The target is Immunity protein 51 of a polymorphic toxin system from Actinomycetes, possibly a single domain of it.

Target sequence: MAERMTLGEVEGSHSLSFDCGDLPVDDVIVAAGHEPNGYFWEGVAHLVAPDLVPQLELDSEGGMFCAYGPRGVLEGLRRLLKPYLEDGPRIARLIATAESSGFEFPD

Starting nanobody, numbered sequentially along the chain: EVKLVESGGGLVQPGGSLRLSCAASGSSGSLYVMGWYRQTPGKQRDLVADIDIDGETAYGDSVKGRFTISRDNTKNTVYLQMNSLKPEDTAVYYCYGQDEDFEQYWGQGTQVTVSS

Co-folded model of the target and the binder:
């Protein structure tokens, strides 16, 4: 799955973003009882990158995940998110594990 | 449960090389991602390099072309070859890993100092 995530620069600020709602894993997310929106993916980011996210500013919407911050930190976040956008079994396991520990997705 | 043990840090002159190693012990499964971050006092922790279980790598912009990360999956060990070192590379280097249950582990850090 190439080029779903865009690492961009706007006016000297770096961002990481991707559109939500048309990902191959969306059906798995819905089957697990969640909305596959930008807020859901902020939850995923908190789970898979708990040491990176505090260094970033998350500013997502229903149709888009978006994070701002230093480029090196965003590169790390993109690296950790990528397999969850592409692999239904992986995102399903993440959701199940997170919910069993009491995590509530903000979707 | 999982411990990450770094080795290979130290003092080196500009233009020199160092090789860092990080071994994961106590692992109940394969680590999905292993790699290195670095931090100077008062600054954020920056990605240096990481490598996943499939061998895909990522590098921070400031080290690309000078540093090479590699991995031995049978030993749960990651290596960082650092060439053409600059004073700006001076930092504490932390080994990093994430397991299949999404738990994250950090080493204690090893000091790398590049100074004439």

All structures and binding effects described here are computed predictions, not measurements.

What does p.Tyr32Asp/p.Glu56Ser do to the starting nanobody?

The pair is predicted to be deleterious, so the starting design remains the parent sequence, the best so far and the basis for the next mutant. In the parent, Tyr32 in the CDR1 loop rests against target Pro83 and Arg90, and Glu56 in CDR2 makes a backbone hydrogen bond to target Arg79. The mutant cannot be placed reliably on the target, so its contacts are unknown.

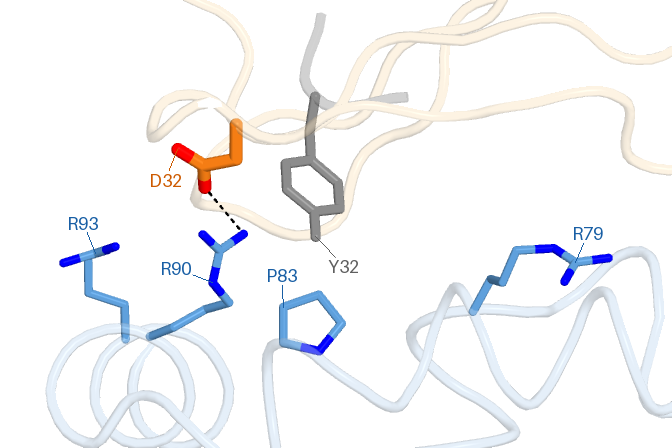
The p.Tyr32Asp change, with the old side chain gray, the new one orange, and target Arg79, Pro83, Arg90 and Arg93 blue. These views use one predicted model apiece and draw its polar contacts as dashes; the description keeps to bonds found in a majority of the models.

How does p.Tyr96Leu/p.Phe102Val, in CDR3, compare with the parent sequence?

It ranks lower and is dropped. Binder Tyr96 only grazes target Val48 and Leu80, whereas Phe102 sits against target Tyr84, Arg93 and Leu94. No dependable arrangement emerges for the mutant. Smaller aliphatic side chains may fill these spaces less well than aromatic rings, though the two changes cannot be judged separately.

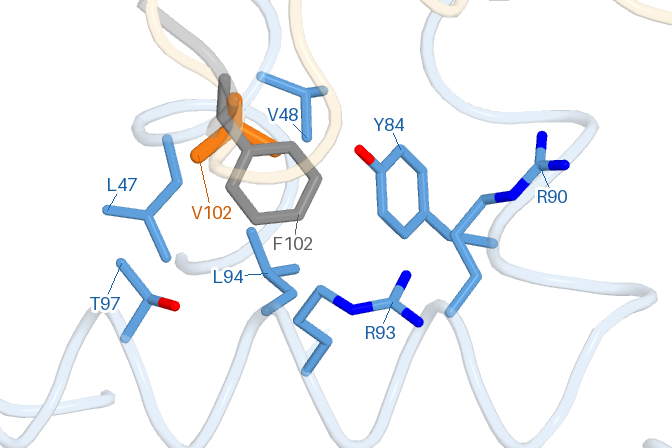
Binder p.Phe102Val among target residues including Val48, Tyr84, Arg93 and Leu94.

What follows from changing CDR2 with p.Asp52Gly/p.Glu56Ser/p.Ala58Val?

Predicted affinity decreases, and the parent sequence stays. All three binder positions lie near target Arg79: Asp52 leans on it and forms a salt bridge, Glu56 makes the backbone hydrogen bond, and Ala58 just reaches it. Glycine cannot keep the salt bridge, but with the mutant's position uncertain, the cause remains open.

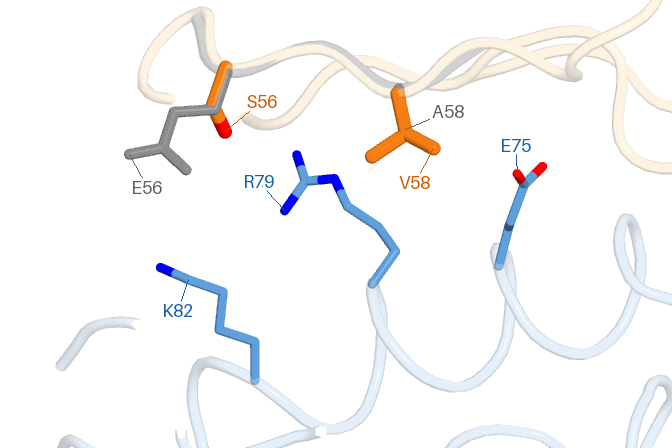
Changes p.Glu56Ser/p.Ala58Val, overlaid on the parent's pose, near target Glu75, Arg79 and Lys82.

Where does p.Tyr32Glu/p.Thr57Pro/p.Gln104Glu rank?

It ranks lower and is not kept. In the parent, binder Tyr32 covers target Pro83 and Arg90, Thr57 has no lasting contact, and Gln104 hydrogen-bonds to the backbone of target Val48 while touching Pro50. The mutant's contacts cannot be assigned. Glutamate lacks glutamine's hydrogen-bond donor and proline constrains the backbone, so either could contribute, as could the change at 32.

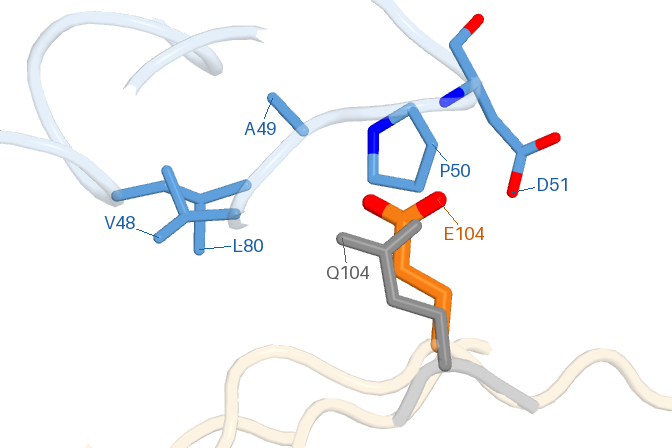
Binder p.Gln104Glu, superimposed on the parent's pose, beside target Val48, Pro50 and Asp51.

What is the effect of p.Tyr32Asp/p.Asp52Gly/p.Tyr96Trp?

The predicted effect is strongly positive, and this mutant becomes the parent sequence. Binder Asp32 replaces tyrosine's packing with a salt bridge to target Arg90. Gly52 gives up the salt bridge to target Arg79 and now hardly meets it. Trp96 lies against target Leu80, which tyrosine only brushed, and the unchanged Phe102 gains contact with target Val48.

A carboxylate suits the positive arginine, and a larger ring suits the nonpolar leucine, but no change is isolated here. Asp32 and Gly52 have each appeared in a lower-ranking mutant, so the combination seems to matter.

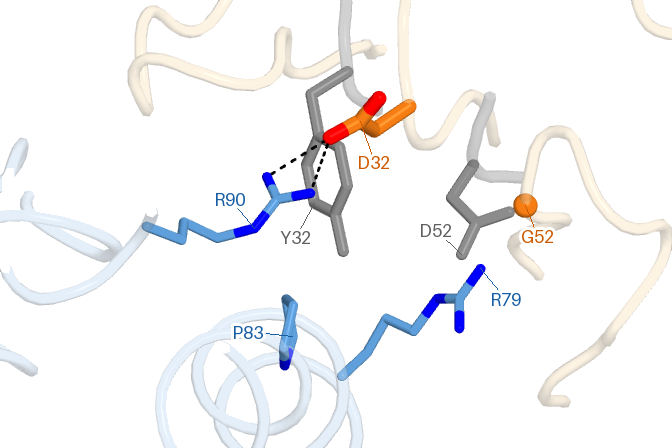
Changes p.Tyr32Asp/p.Asp52Gly with target Arg79, Pro83 and Arg90.

What does p.Glu56Ser do by itself in this parent?

It is predicted to destabilize the complex and is set aside. Binder Glu56 here forms salt bridges with target Arg79 and Lys82, whereas Ser56 offers only a hydrogen bond to Arg79. The short, neutral side chain probably does not make up, by itself, for the lost attraction to this basic patch.

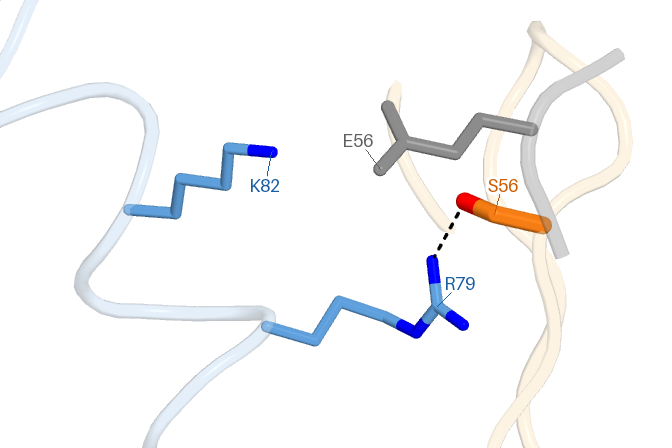
Binder p.Glu56Ser next to target Arg79 and Lys82.

How does the complex respond to p.Val33Leu/p.Gly52Tyr/p.Gln104Tyr?

Predicted affinity decreases sharply, leaving the parent sequence in place. There, binder Val33 presses against target Arg79, Gly52 skims the same residue, and Gln104 meets the target's Val48 backbone and Pro50. Every replacement is larger, so crowding is plausible, but there is no trustworthy model of the mutant complex to confirm it.

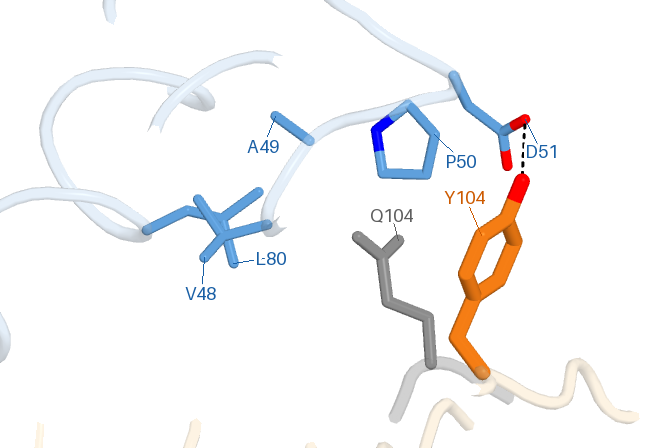
The p.Gln104Tyr change near target Val48, Pro50, Asp51 and Leu80.

What about p.Val33Trp/p.Gln98Val/p.Glu100Trp?

This mutant ranks far lower and is discarded. In the parent, binder Val33 contacts target Arg79, Gln98 hydrogen-bonds to the backbone of target Val48, and Glu100 lightly touches target Tyr84, Arg90 and Arg93. The mutant has no well-defined placement. Valine's side chain cannot form a hydrogen bond, and the tryptophans may be hard to accommodate.

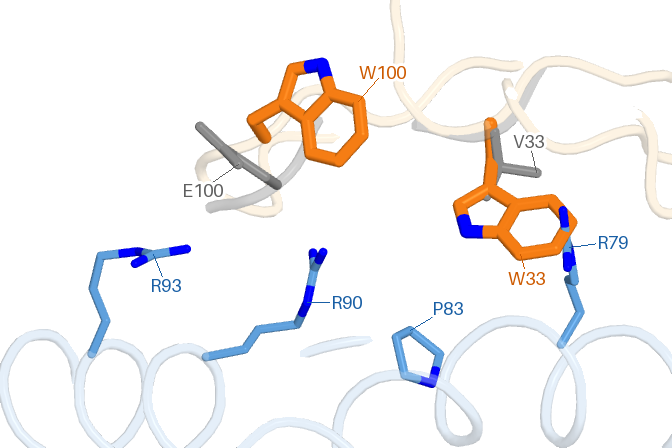
Changes p.Val33Trp/p.Glu100Trp, laid over the parent's pose, with target Arg79, Pro83, Arg90 and Arg93.

What happens with p.Gln104Phe alone?

It is predicted to be strongly deleterious, so the binder keeps Gln104. Phenylalanine could in principle lie against target Pro50, but its ring cannot replace the amide's hydrogen bond to the target backbone at Val48. Although the new contacts are unresolved, the result suggests that this site favors a slender, polar side chain.

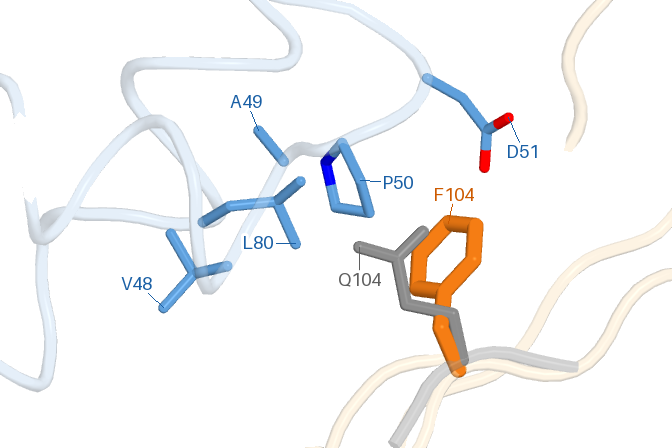
Binder p.Gln104Phe, placed in the parent's pose, beside target Val48, Ala49, Pro50 and Asp51.

How does p.Asp32Asn fare?

The predicted effect is strongly negative, and Asp32 stays. Asparagine is nearly the same size as aspartate but is uncharged, so it cannot form the salt bridge to target Arg90. No reliable complex is obtained, yet so conservative a change points to the negative charge as the important feature in this parent.

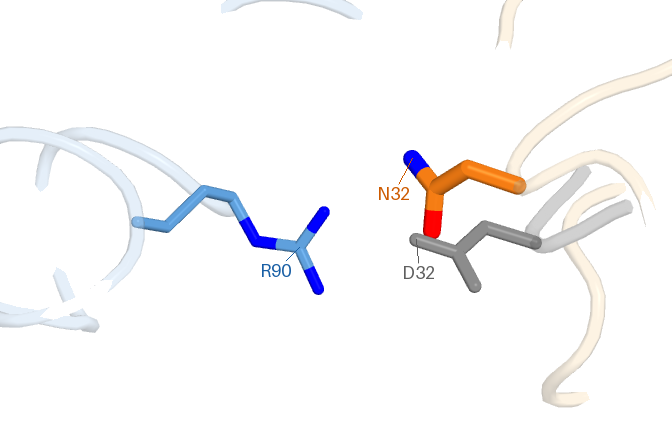
The p.Asp32Asn change opposite target Arg90.

What results from p.Asp32Tyr/p.Trp96Tyr?

Restoring both starting tyrosines is predicted to destabilize the complex greatly, and neither is adopted. The mutant, whose binding geometry is uncertain, lacks both the charge that pairs with target Arg90 and the larger ring that reaches target Leu80. It differs from the starting nanobody only by Gly52, so that glycine alone does not account for the earlier gain.

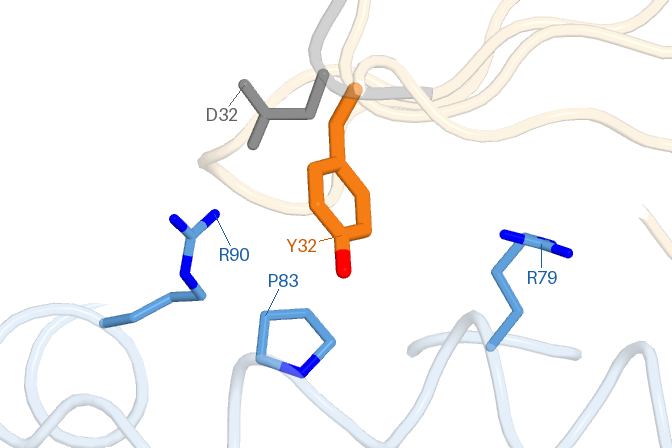
Binder p.Asp32Tyr with target Arg79, Pro83 and Arg90.

What does the combination p.Glu56Ser/p.Ala58Val do?

Predicted affinity increases greatly, and both changes enter the parent sequence. Binder Ser56 exchanges the salt bridges to target Arg79 and Lys82 for backbone and side-chain hydrogen bonds to Arg79. Where Ala58 had no persistent contact, Val58 fits against target Glu75 and Arg79. Binder Glu100 also gains a backbone hydrogen bond to target Tyr84.

Because p.Glu56Ser alone ranks lower against the same parent, Val58 makes the difference when serine is present, probably by covering the nonpolar stems of the two charged target side chains. Context still matters: the same pair with Gly52 ranks below the starting design when Tyr32 and Tyr96 remain.

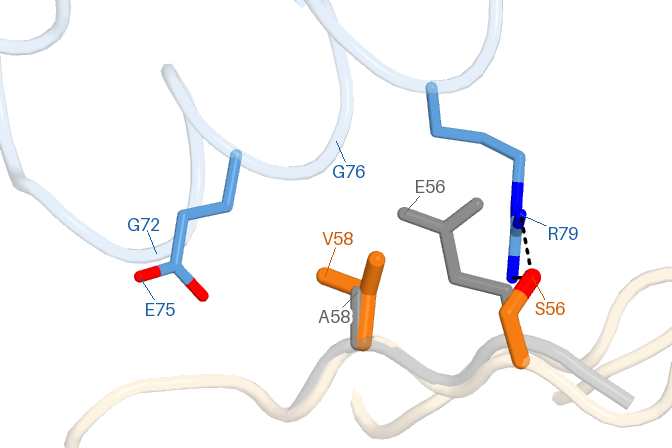
Changes p.Glu56Ser/p.Ala58Val, with the previous binder overlaid on the new pose, near target Gly72, Glu75, Gly76 and Arg79.

How does p.Val33Tyr compare with this parent?

It ranks far lower, so Val33 is retained. The compact valine sits against target Arg79, and a long aromatic side chain may not fit there. That agrees with the earlier mutants carrying leucine or tryptophan at binder position 33, although none of them yields a dependable view of the interface.

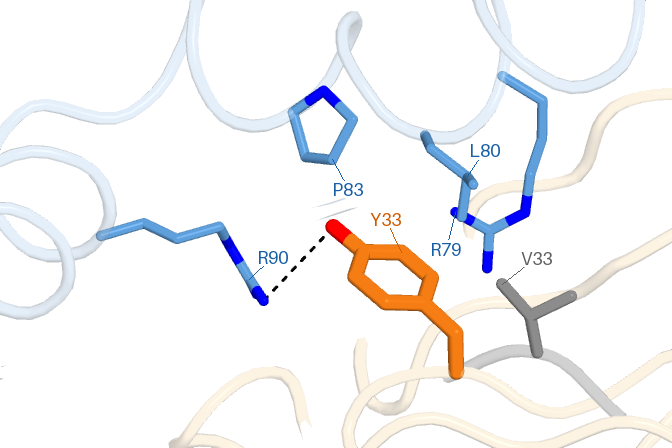
The p.Val33Tyr change among target Arg79, Leu80, Pro83 and Arg90.

What is predicted for p.Val33Asp/p.Val58Glu/p.Gln104Leu?

The set is predicted to be highly deleterious and is not carried forward. In the parent, both binder valines contact target Arg79, Val58 also meets target Glu75, and Gln104 rests on target Pro50. Acids near an arginine might seem attractive, but they are costly to strip of water, and Glu58 could repel target Glu75. Leucine also removes the amide at 104. With no clear placement for the mutant, these remain possibilities.

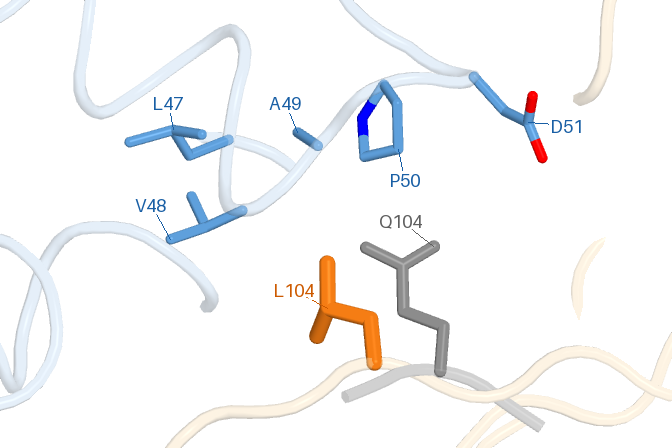
Binder p.Gln104Leu alongside the target stretch from Leu47 to Asp51.

What effect does p.Thr57Ser have?

It is predicted to be neutral, and the parent sequence keeps Thr57. Either binder residue makes only glancing contact with target Arg79, so threonine's extra methyl group appears to matter little. Binder Glu100 gains a backbone hydrogen bond to target Arg90, without an appreciable shift in rank.

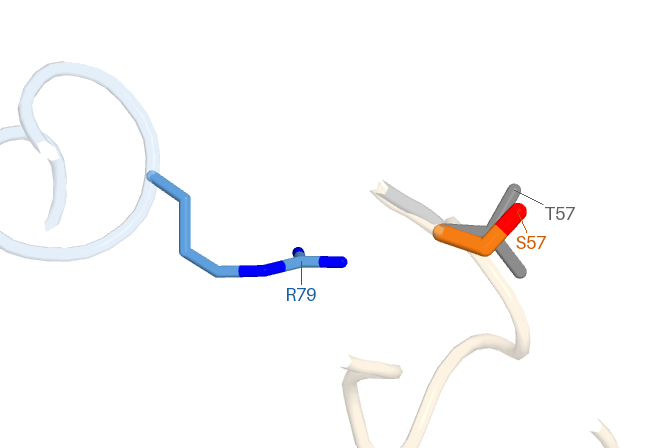
The p.Thr57Ser change beside target Arg79.

Where does p.Gly52Asp/p.Ser56His leave the design?

Predicted affinity decreases steeply, and both changes are rejected. Neither binder Asp52 nor His56 holds a steady target contact, so the hydrogen bonds from Ser56 to target Arg79 vanish and the original Asp52 salt bridge does not return. Binder Val33 also leaves Arg79, Glu100 loses its bond to target Tyr84, and binder Lys64 no longer sits near the like-charged target Arg71. Such scattered differences suggest that the whole nanobody shifts.

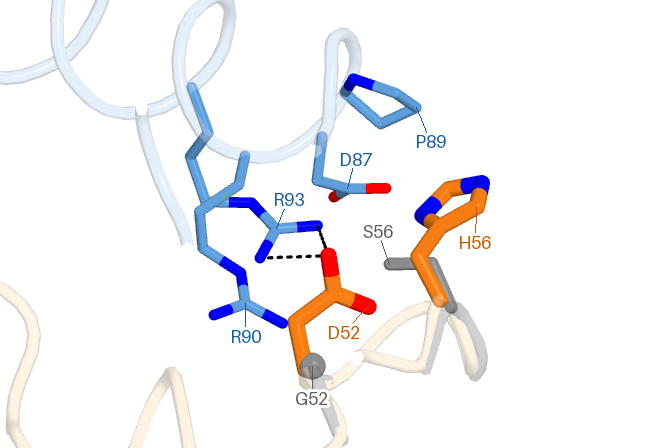
Changes p.Gly52Asp/p.Ser56His, with the parent superimposed on the new pose, near target Asp87, Pro89, Arg90 and Arg93.

What does p.Glu103Gln do in CDR3?

It is predicted to be beneficial and is kept. Neither glutamate nor glutamine at binder position 103 touches the target consistently, so direct contacts do not explain the gain. Nearby, binder Glu100 acquires a backbone hydrogen bond to target Arg90. Removing a charge may help this acidic loop settle, but the same bond appears with the neutral p.Thr57Ser and is unlikely to be the whole explanation.

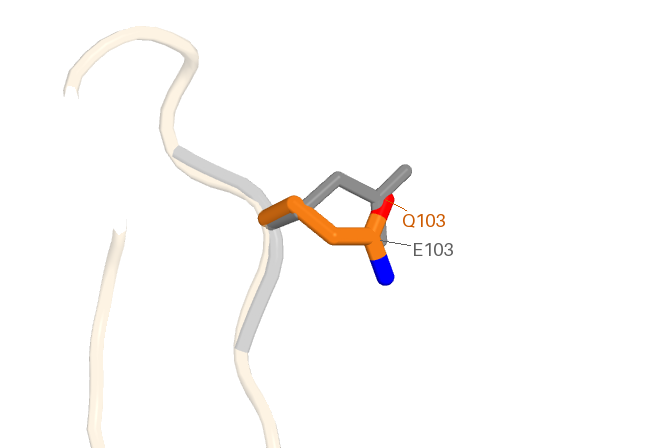
Binder p.Glu103Gln, with no target residue close enough to be drawn.

The best design overall is this last mutant, which carries p.Tyr32Asp/p.Asp52Gly/p.Glu56Ser/p.Ala58Val/p.Tyr96Trp/p.Glu103Gln. It ranks far higher than the starting nanobody, and its interface is predicted with confidence.

Final sequence: EVKLVESGGGLVQPGGSLRLSCAASGSSGSLDVMGWYRQTPGKQRDLVADIGIDGSTVYGDSVKGRFTISRDNTKNTVYLQMNSLKPEDTAVYYCWGQDEDFQQYWGQGTQVTVSS

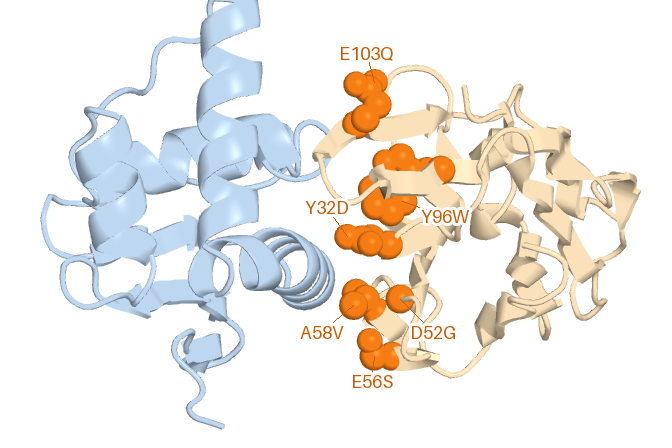
The whole final complex, with the target pale blue, the binder pale orange, and side chains that differ from the start as orange spheres.

Against this target, the predictions favor acids at particular sites facing its arginines. Binder Asp32 pairs with target Arg90, Asp50 with Arg79, and Asp101 with Arg93, though only Asp32 is tested directly. Around target Arg79, the other favored binder residues are small: valines at 33 and 58 for packing, glycine at 52, and a hydrogen-bonding serine at 56 when Val58 accompanies it.

For the target's nonpolar surface, the predictions favor aromatic rings, with binder Trp96 on target Leu80 and binder Phe102 against target Leu47, Val48, Leu94 and Thr97. Binder Gln98 and Gln104 supply amides that bond to the target backbone at Val48 and Leu47, respectively, in the final model. The binder's unvaried framework extends the interface, with Tyr37, Leu47 and Trp106 covering target Asp51 and Leu52. Away from the main contacts, binder position 57 accepts threonine or serine, and 103 favors glutamine over glutamate.

The predictions argue against a bulky residue at binder position 33, an aromatic ring at 104, and loss of the charge at 32. More tentatively, since the changes come in groups, they disfavor shrinking the rings at 96 and 102, replacing the valines at 33 and 58 with acids, and combining Asp52 with His56.